# Nanobody recognition of the FAD assembly factor SdhE

The target is SdhE from Rhodobacterales, a small assembly factor that helps attach FAD to succinate dehydrogenase.

Target sequence: MKELGPKGEPRETKLRRLKLRSMRRGIKEMDLILGGFATHGLDQLSDAELAVYDEMLSESDHDMYQWASGQAAAPERFAPLIARAVEGSKLF

Starting nanobody sequence: EVQLVESGGGLVQPGRSLTLSCAASGSTRSFVAMGWYRQAPGKQRELVAAILFVHTKYADSVKGRFTISRDNAKNSIYLQMNSLRPEDTALYYCARMGLGSDRKIYWGQGTQVTVSS

A model of the two together, with the target as the first chain:
């Protein structure tokens, strides 16, 4: 699996870093979706899923919003995580 | 302010179908969760179905029988209720989740669904 985060990073450190990145987005809707997921569900991802999530957070907020809202199809590797992020955000 | 108007309730026989509609008036942002709750006499109000964008969730008791949908152009949600049972009898409320810090829920007036022979 290809990773974009630091090599050898302990899981707890990766979780803290990803929670911070999730809560600092460029648009309010992504703050709400990703910040909510980081609070309620991020720690339930496997190490493999966290690596993909880490990669996904490098995508633009505009693109991720389009994927979450269904206005554009997410790349296949990100689609399950987008769905889990929306569902796990507790916005509904 | 947001106003929610439900319709489509009624008296039906077990096994039949009903469709509930809820039109939201006033300004609603596209990033708003909406849903259906129900309350039977003597019971607490419970979530039946909710929708945000294309994502849905359902109470276990209605999965496979009820379908929520949303028409953004009409600012409306719908609840298709199939294979209705007497235990589905309740006052059904449309709900819209607020995005403010208090997460205030906006409620409609309710529409009665009665499933009886």

The site brings together the helical residues Lys28, Glu29, Leu32, Ile33, Tyr65, Ala68, Ser69, Ala83, Val86 and Glu87, and the loop residues Gly70, Gln71, Leu91 and Phe92. The starting nanobody meets it with all three binding loops, chiefly CDR2.

All structures and binding outcomes here are computational estimates, and none has been measured. Every mutation is in the nanobody, and numbering runs sequentially along each chain instead of following an antibody scheme.

## 1. I51V

The CDR2 mutation I51V gives a large predicted loss against the starting design. Nanobody Ile51 only grazes target Phe92, yet with valine the complex cannot be modelled reliably. So faint a contact does not explain the result, and isoleucine stays.

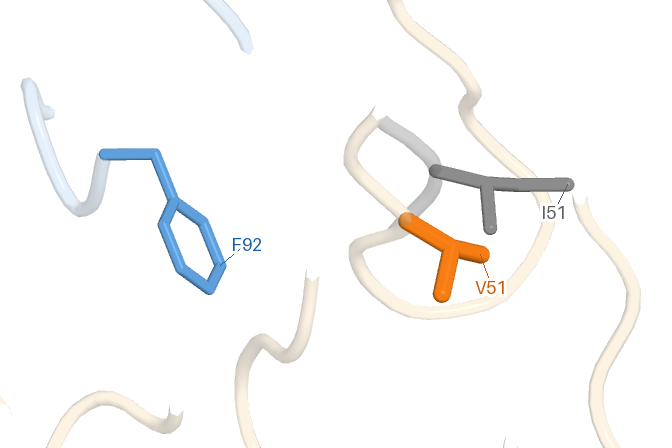
I51V beside target Phe92, with the old side chain in gray, the new one in orange and the target in blue. Throughout, dashed lines are the polar contacts of just the one model drawn; only those that persist from model to model count as bonds in the text.

## 2. A50K

A50K, also in CDR2, is predicted to stabilize the complex and is carried forward. Alanine rests against target Phe92, while lysine keeps that contact and adds a hydrogen bond to its backbone. The long, amine-tipped side chain plausibly suits the oxygen atoms at this end of the target chain. Elsewhere, nanobody Lys57 gains packing and a backbone hydrogen bond with target Glu87, and nanobody Leu99 meets target Leu91.

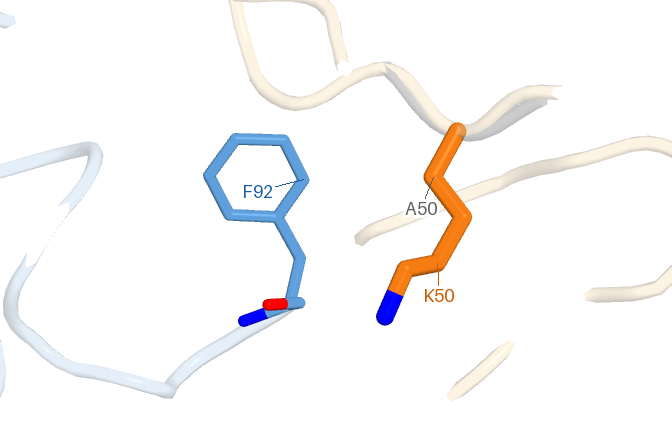
A50K beside target Phe92.

## 3. F31R, F53L, T56G and L99V

Combining F31R, F53L, T56G and L99V is expected to reduce affinity sharply relative to the best design so far. No dependable binding geometry emerges. Beforehand, nanobody Phe31 lies against target Glu29, Leu32, Ile33 and Leu91, and nanobody Phe53 covers target Tyr65, Ala68 and Ser69. Losing both rings may undo this packing, although the design also shortens the leucine facing target Leu91 and adds a flexible glycine to CDR2.

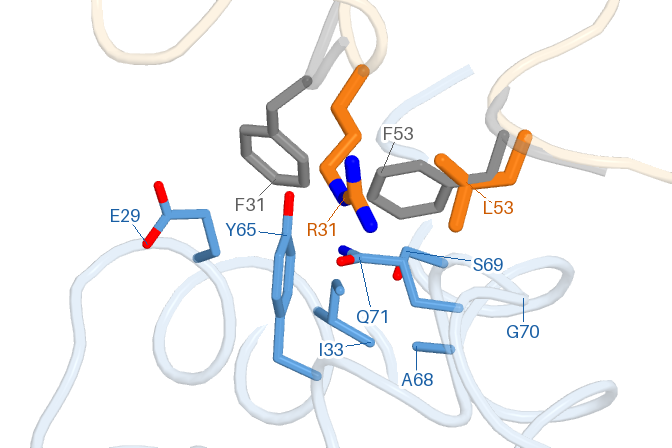
F31R and F53L, overlaid on the earlier pose, near target Glu29, Ile33, Tyr65, Ala68 and Ser69.

## 4. F31Y, L52V, T56V and K57L

The design with F31Y, L52V, T56V and K57L underperforms heavily in silico and cannot be placed with confidence. In the best design so far, nanobody Leu52 presses on target Phe92, while nanobody Lys57 hydrogen-bonds to the target backbone at Glu87 and Phe92. Valine at 52 has less reach, a leucine side chain at 57 cannot donate hydrogen bonds, and tyrosine at 31 brings a hydroxyl to a mostly nonpolar patch. Any of these could contribute.

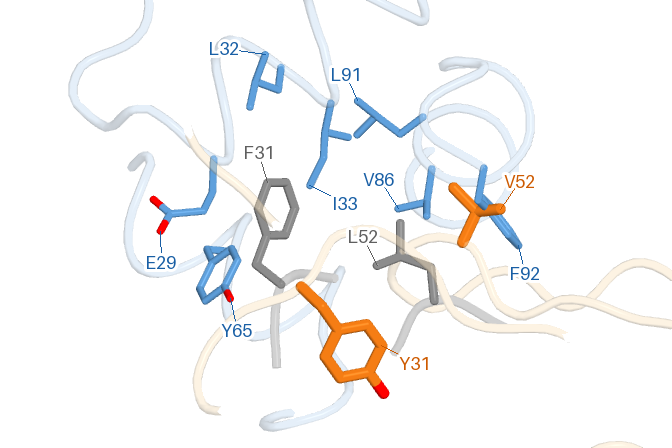
F31Y and L52V, overlaid on the earlier pose, near target Glu29, Leu32, Ile33, Val86, Leu91 and Phe92.

## 5. S30E and H55D

Together, S30E and H55D are predicted to destabilize the complex greatly, leaving its geometry uncertain. Nanobody Ser30 only brushes target Tyr65, but nanobody His55 hydrogen-bonds to the backbone of target Ala68 and sits against Ala83, Val86 and Glu87. Aspartate would remove the ring and put a negative charge near target Glu87, a likely cause that this pair does not isolate.

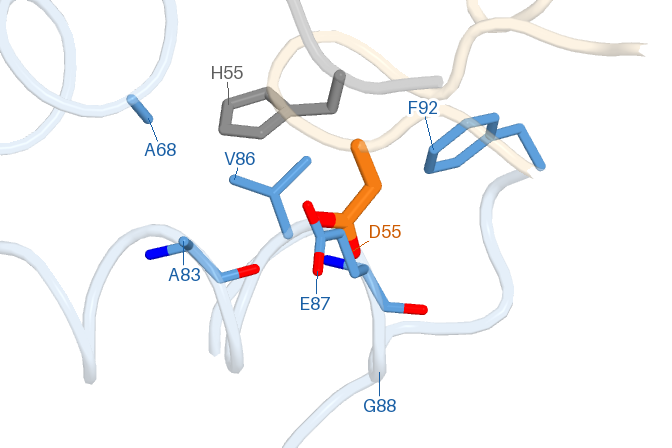
H55D, overlaid on the earlier pose, among target Ala68, Ala83, Val86 and Glu87.

## 6. L52G and G100E

Pairing L52G with G100E produces a large predicted loss, with no trustworthy model of the complex. Glycine at 52 removes the side chain that leans on target Phe92 and may loosen CDR2. In CDR3, glutamate adds bulk and charge where glycine scarcely meets target Leu32. The two effects cannot be separated.

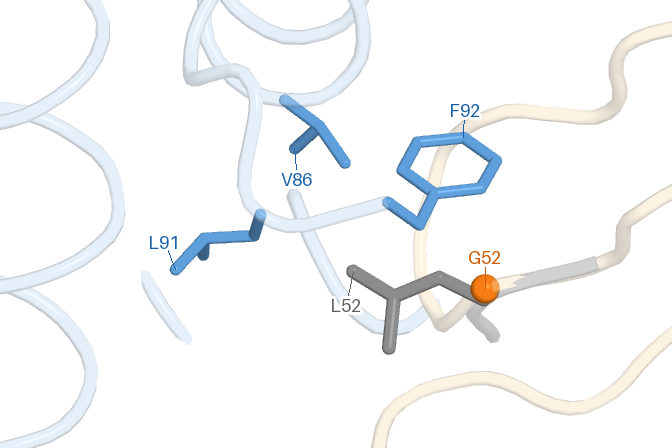
L52G, overlaid on the earlier pose, near target Val86, Leu91 and Phe92.

## 7. F31H, K50R, L52I and H55L

F31H, K50R, L52I and H55L are jointly expected to reduce affinity by a wide margin. The nanobody finds no convincing position. Several of these mutations look conservative, but each alters an established contact. Histidine makes position 31 more polar, arginine and isoleucine reshape the surface facing target Phe92, and leucine lacks the polar ring of the residue that bonds to target Ala68.

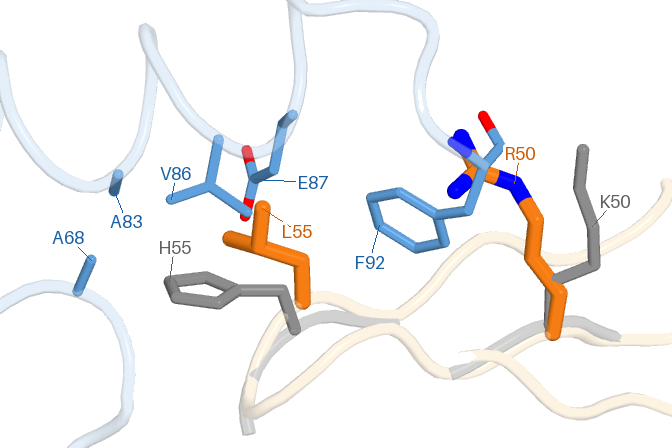
H55L and K50R, overlaid on the earlier pose, with target Ala68, Ala83, Val86, Glu87 and Phe92.

## 8. M97R, G98D, G100L and S101E

With M97R, G98D, G100L and S101E in CDR3, the nanobody outperforms the best design so far in silico, and all four mutations are kept. Where nanobody Gly100 only skims target Leu32, leucine settles against target Lys28 and Glu29, whose side chains offer nonpolar carbon below their charged tips. Arginine at 97, like methionine, hardly reaches target Leu91, and positions 98 and 101 make no lasting contact before or after. The new packing is the most visible explanation, though it is not tested alone.

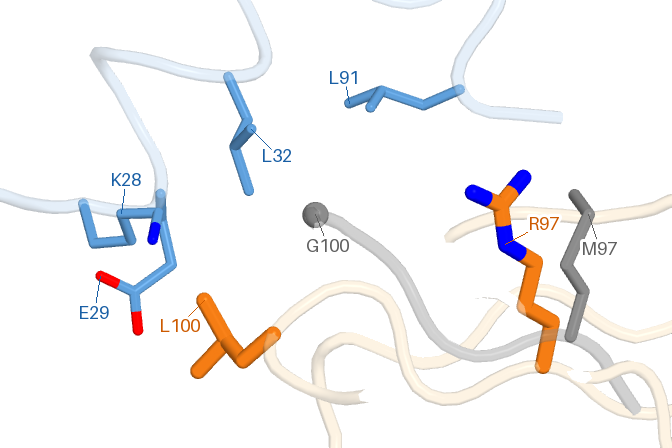
G100L and M97R near target Lys28, Glu29, Leu32 and Leu91, with the old nanobody overlaid on the new pose.

## 9. K50L, F53T, V54L and H55Y

The CDR2 mutations K50L, F53T, V54L and H55Y bring a large predicted loss. The new contacts are too uncertain to read, but the old ones suggest reasons. Leucine at 50 lacks an amine to bond with target Phe92, threonine at 53 offers little surface to target Tyr65, and tyrosine at 55 may be too long for the space by target Ala68, Ala83 and Val86.

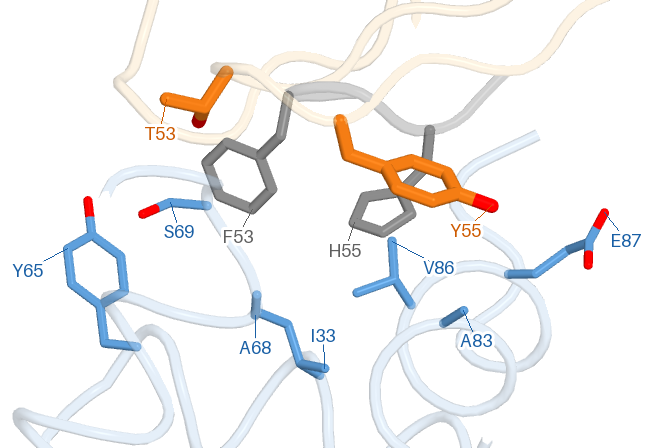
H55Y and F53T with target Tyr65, Ala68, Ser69, Ala83 and Val86.

## 10. L99F

On its own, L99F is predicted to destabilize the complex, so leucine stays. Both side chains lie against target Leu91. Elsewhere, nanobody Phe53 and His55 gain contacts with target Ile33 and Phe92 respectively, while nanobody Lys57 loses its packing against target Glu87. The larger ring may disturb the fit across the interface, and the added contacts do not appear to compensate.

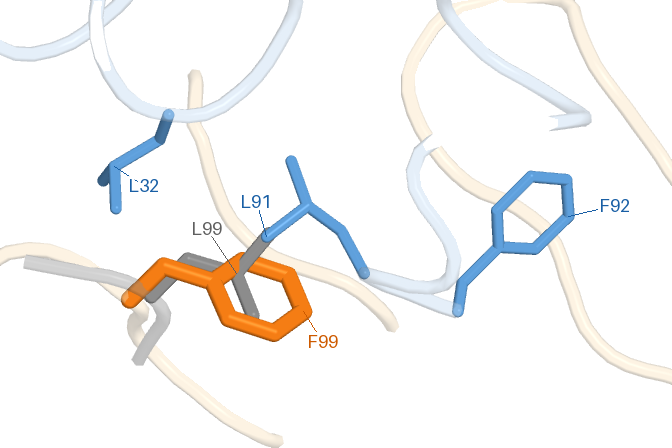
L99F beside target Leu32, Leu91 and Phe92.

## 11. L52N

The single mutation L52N is expected to reduce affinity severely, and no reliable bound arrangement remains. Nanobody Leu52 abuts target Phe92. Asparagine is similar in size, but its amide is costly to bury without hydrogen-bond partners, which suggests that this position needs a nonpolar side chain.

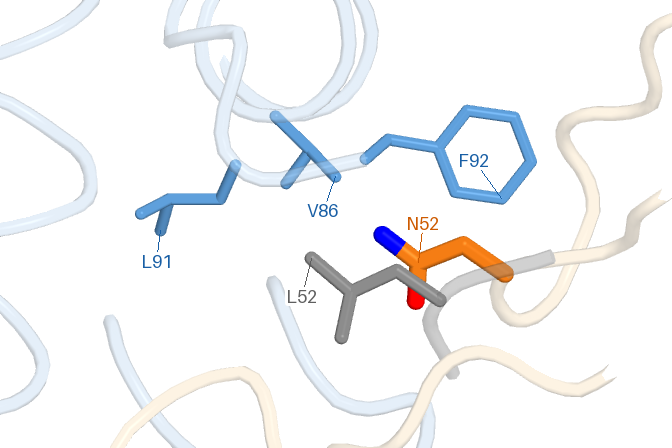
L52N beside target Val86, Leu91 and Phe92.

## 12. S30D and V54I

S30D with V54I yields a predicted gain, and both are carried forward. In CDR1, serine's glancing contact with target Tyr65 gives way to a hydrogen bond between aspartate and target Gln71, a natural partner for a carboxylate. At 54, valine brushes target Ser69, and isoleucine extends that light touch to Ala68 and Gly70. The hydrogen bond is the clearer change, but either mutation could contribute.

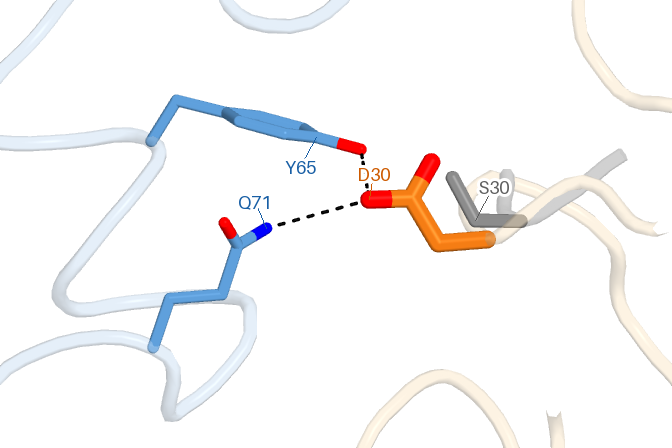
S30D beside target Tyr65 and Gln71.

## 13. A33V and K50A

A33V and K50A leave predicted affinity essentially unchanged and are not adopted. Valine at 33 rests on target Phe92, as alanine does. Alanine at 50 loses the hydrogen bond to that residue's backbone and most of the packing, but nanobody Lys57 now bonds there. That substitute bond, or the larger valine, may offset the missing lysine.

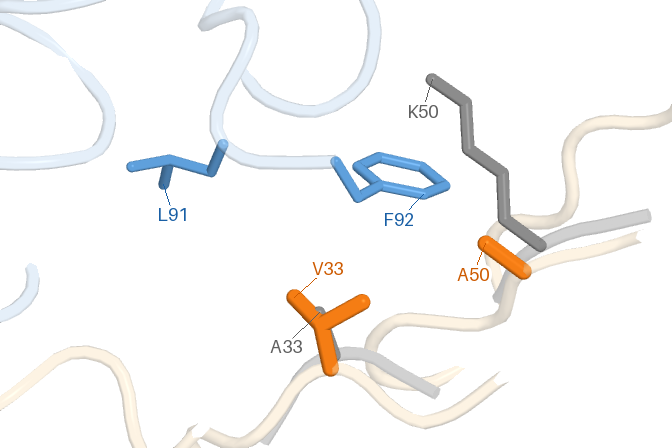
A33V and K50A beside target Leu91 and Phe92.

## 14. K57V

K57V underperforms the best design so far in silico. Valine preserves the packing against target Glu87 and Phe92 but loses lysine's hydrogen bond to the Glu87 backbone. Nonpolar contact alone seems insufficient here, and the lost positive charge may also matter beside an acidic residue.

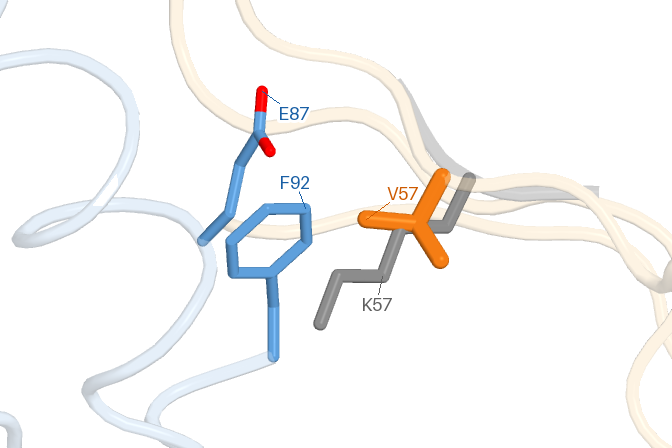
K57V beside target Glu87 and Phe92.

## 15. K50I, I51L, K57R and R103I

Introducing K50I, I51L, K57R and R103I results in a predicted loss. Isoleucine at 50 touches target Phe92 without a hydrogen bond. Arginine at 57 bonds to the target backbone at Phe92 instead of Glu87 and comes close to target Lys90, where like charges may repel. Nanobody Leu52 also loses contact with target Val86. Position 51 remains marginal, and 103 gives up a faint contact with target Leu32.

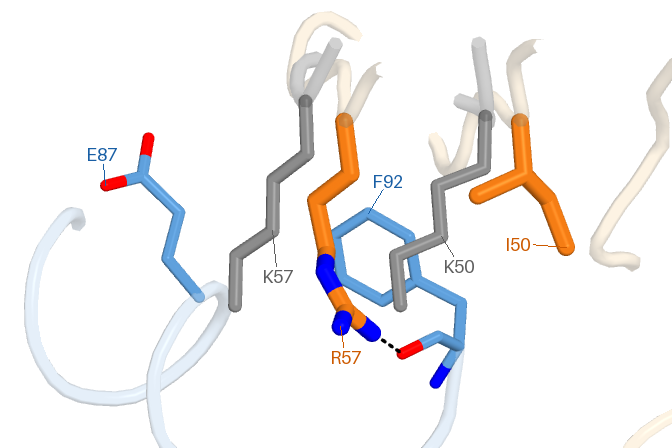
K57R and K50I beside target Glu87 and Phe92.

## 16. F31P and L99G

F31P and L99G together are predicted to destabilize the complex. Neither new residue holds a contact, whereas the old pair covers target Glu29, Leu32, Ile33 and Leu91. The nanobody shifts: its Tyr37 meets target Phe92, and its Lys50 and Lys57 form salt bridges with target Glu87. Meanwhile, Lys57 loses its backbone hydrogen bond and its Phe92 packing, and nanobody Leu100 leaves target Lys28. The new interactions apparently do not repay those lost.

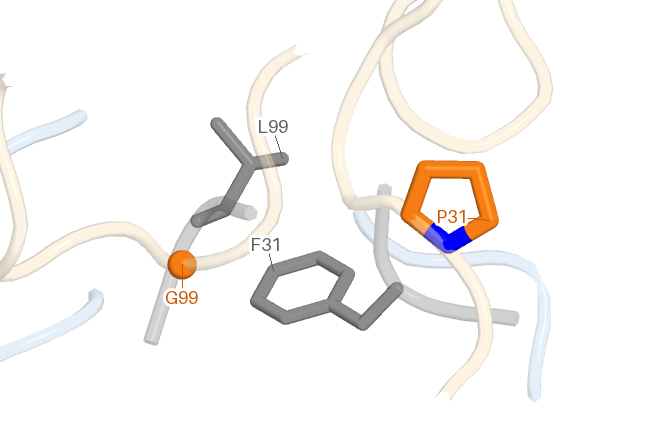
F31P and L99G, with the old nanobody overlaid on the new pose.

## What SdhE asks of a binder

Design 12 is the best overall, carrying S30D, A50K, V54I, M97R, G98D, G100L and S101E. It shows a large predicted gain over the start, and its interface is modelled with confidence.

Final sequence: EVQLVESGGGLVQPGRSLTLSCAASGSTRDFVAMGWYRQAPGKQRELVAKILFIHTKYADSVKGRFTISRDNAKNSIYLQMNSLRPEDTALYYCARRDLLEDRKIYWGQGTQVTVSS

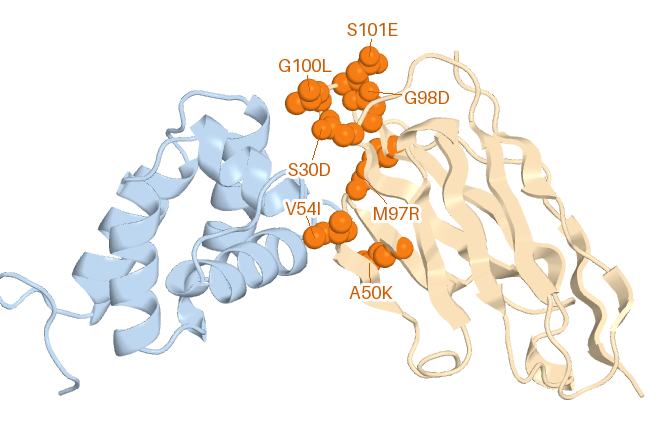
The whole final complex, with SdhE in pale blue, the nanobody in pale orange and the side chains that differ from the start as orange spheres.

The predictions favor a nonpolar core, with nanobody Leu52 against target Val86 and Phe92, and nanobody Leu99 against target Leu91. They favor keeping phenylalanine at 31, over target Leu32 and Ile33, and at 53, by target Tyr65, although both rings are tested only in combined mutations.

Around this core they favor hydrogen-bond donors that reach the target backbone: nanobody Lys50, His55 and Lys57 bond to target Phe92, Ala68 and Glu87 respectively, though Lys50 appears dispensable when position 33 is valine. In the final model, nanobody His55 also bonds to target Glu87, and nanobody Arg97 to the backbone of target Leu91. At the rim, the favored combinations put aspartate at 30, by target Gln71, and leucine at 100, along target Lys28 and Glu29.

The predictions disfavor a polar asparagine at 52, a bulkier phenylalanine at 99, valine at 51 or 57, and replacing several core contacts at once. Negative charge at 55 and arginine at 57 are also suspect, since each may meet a like charge on the target.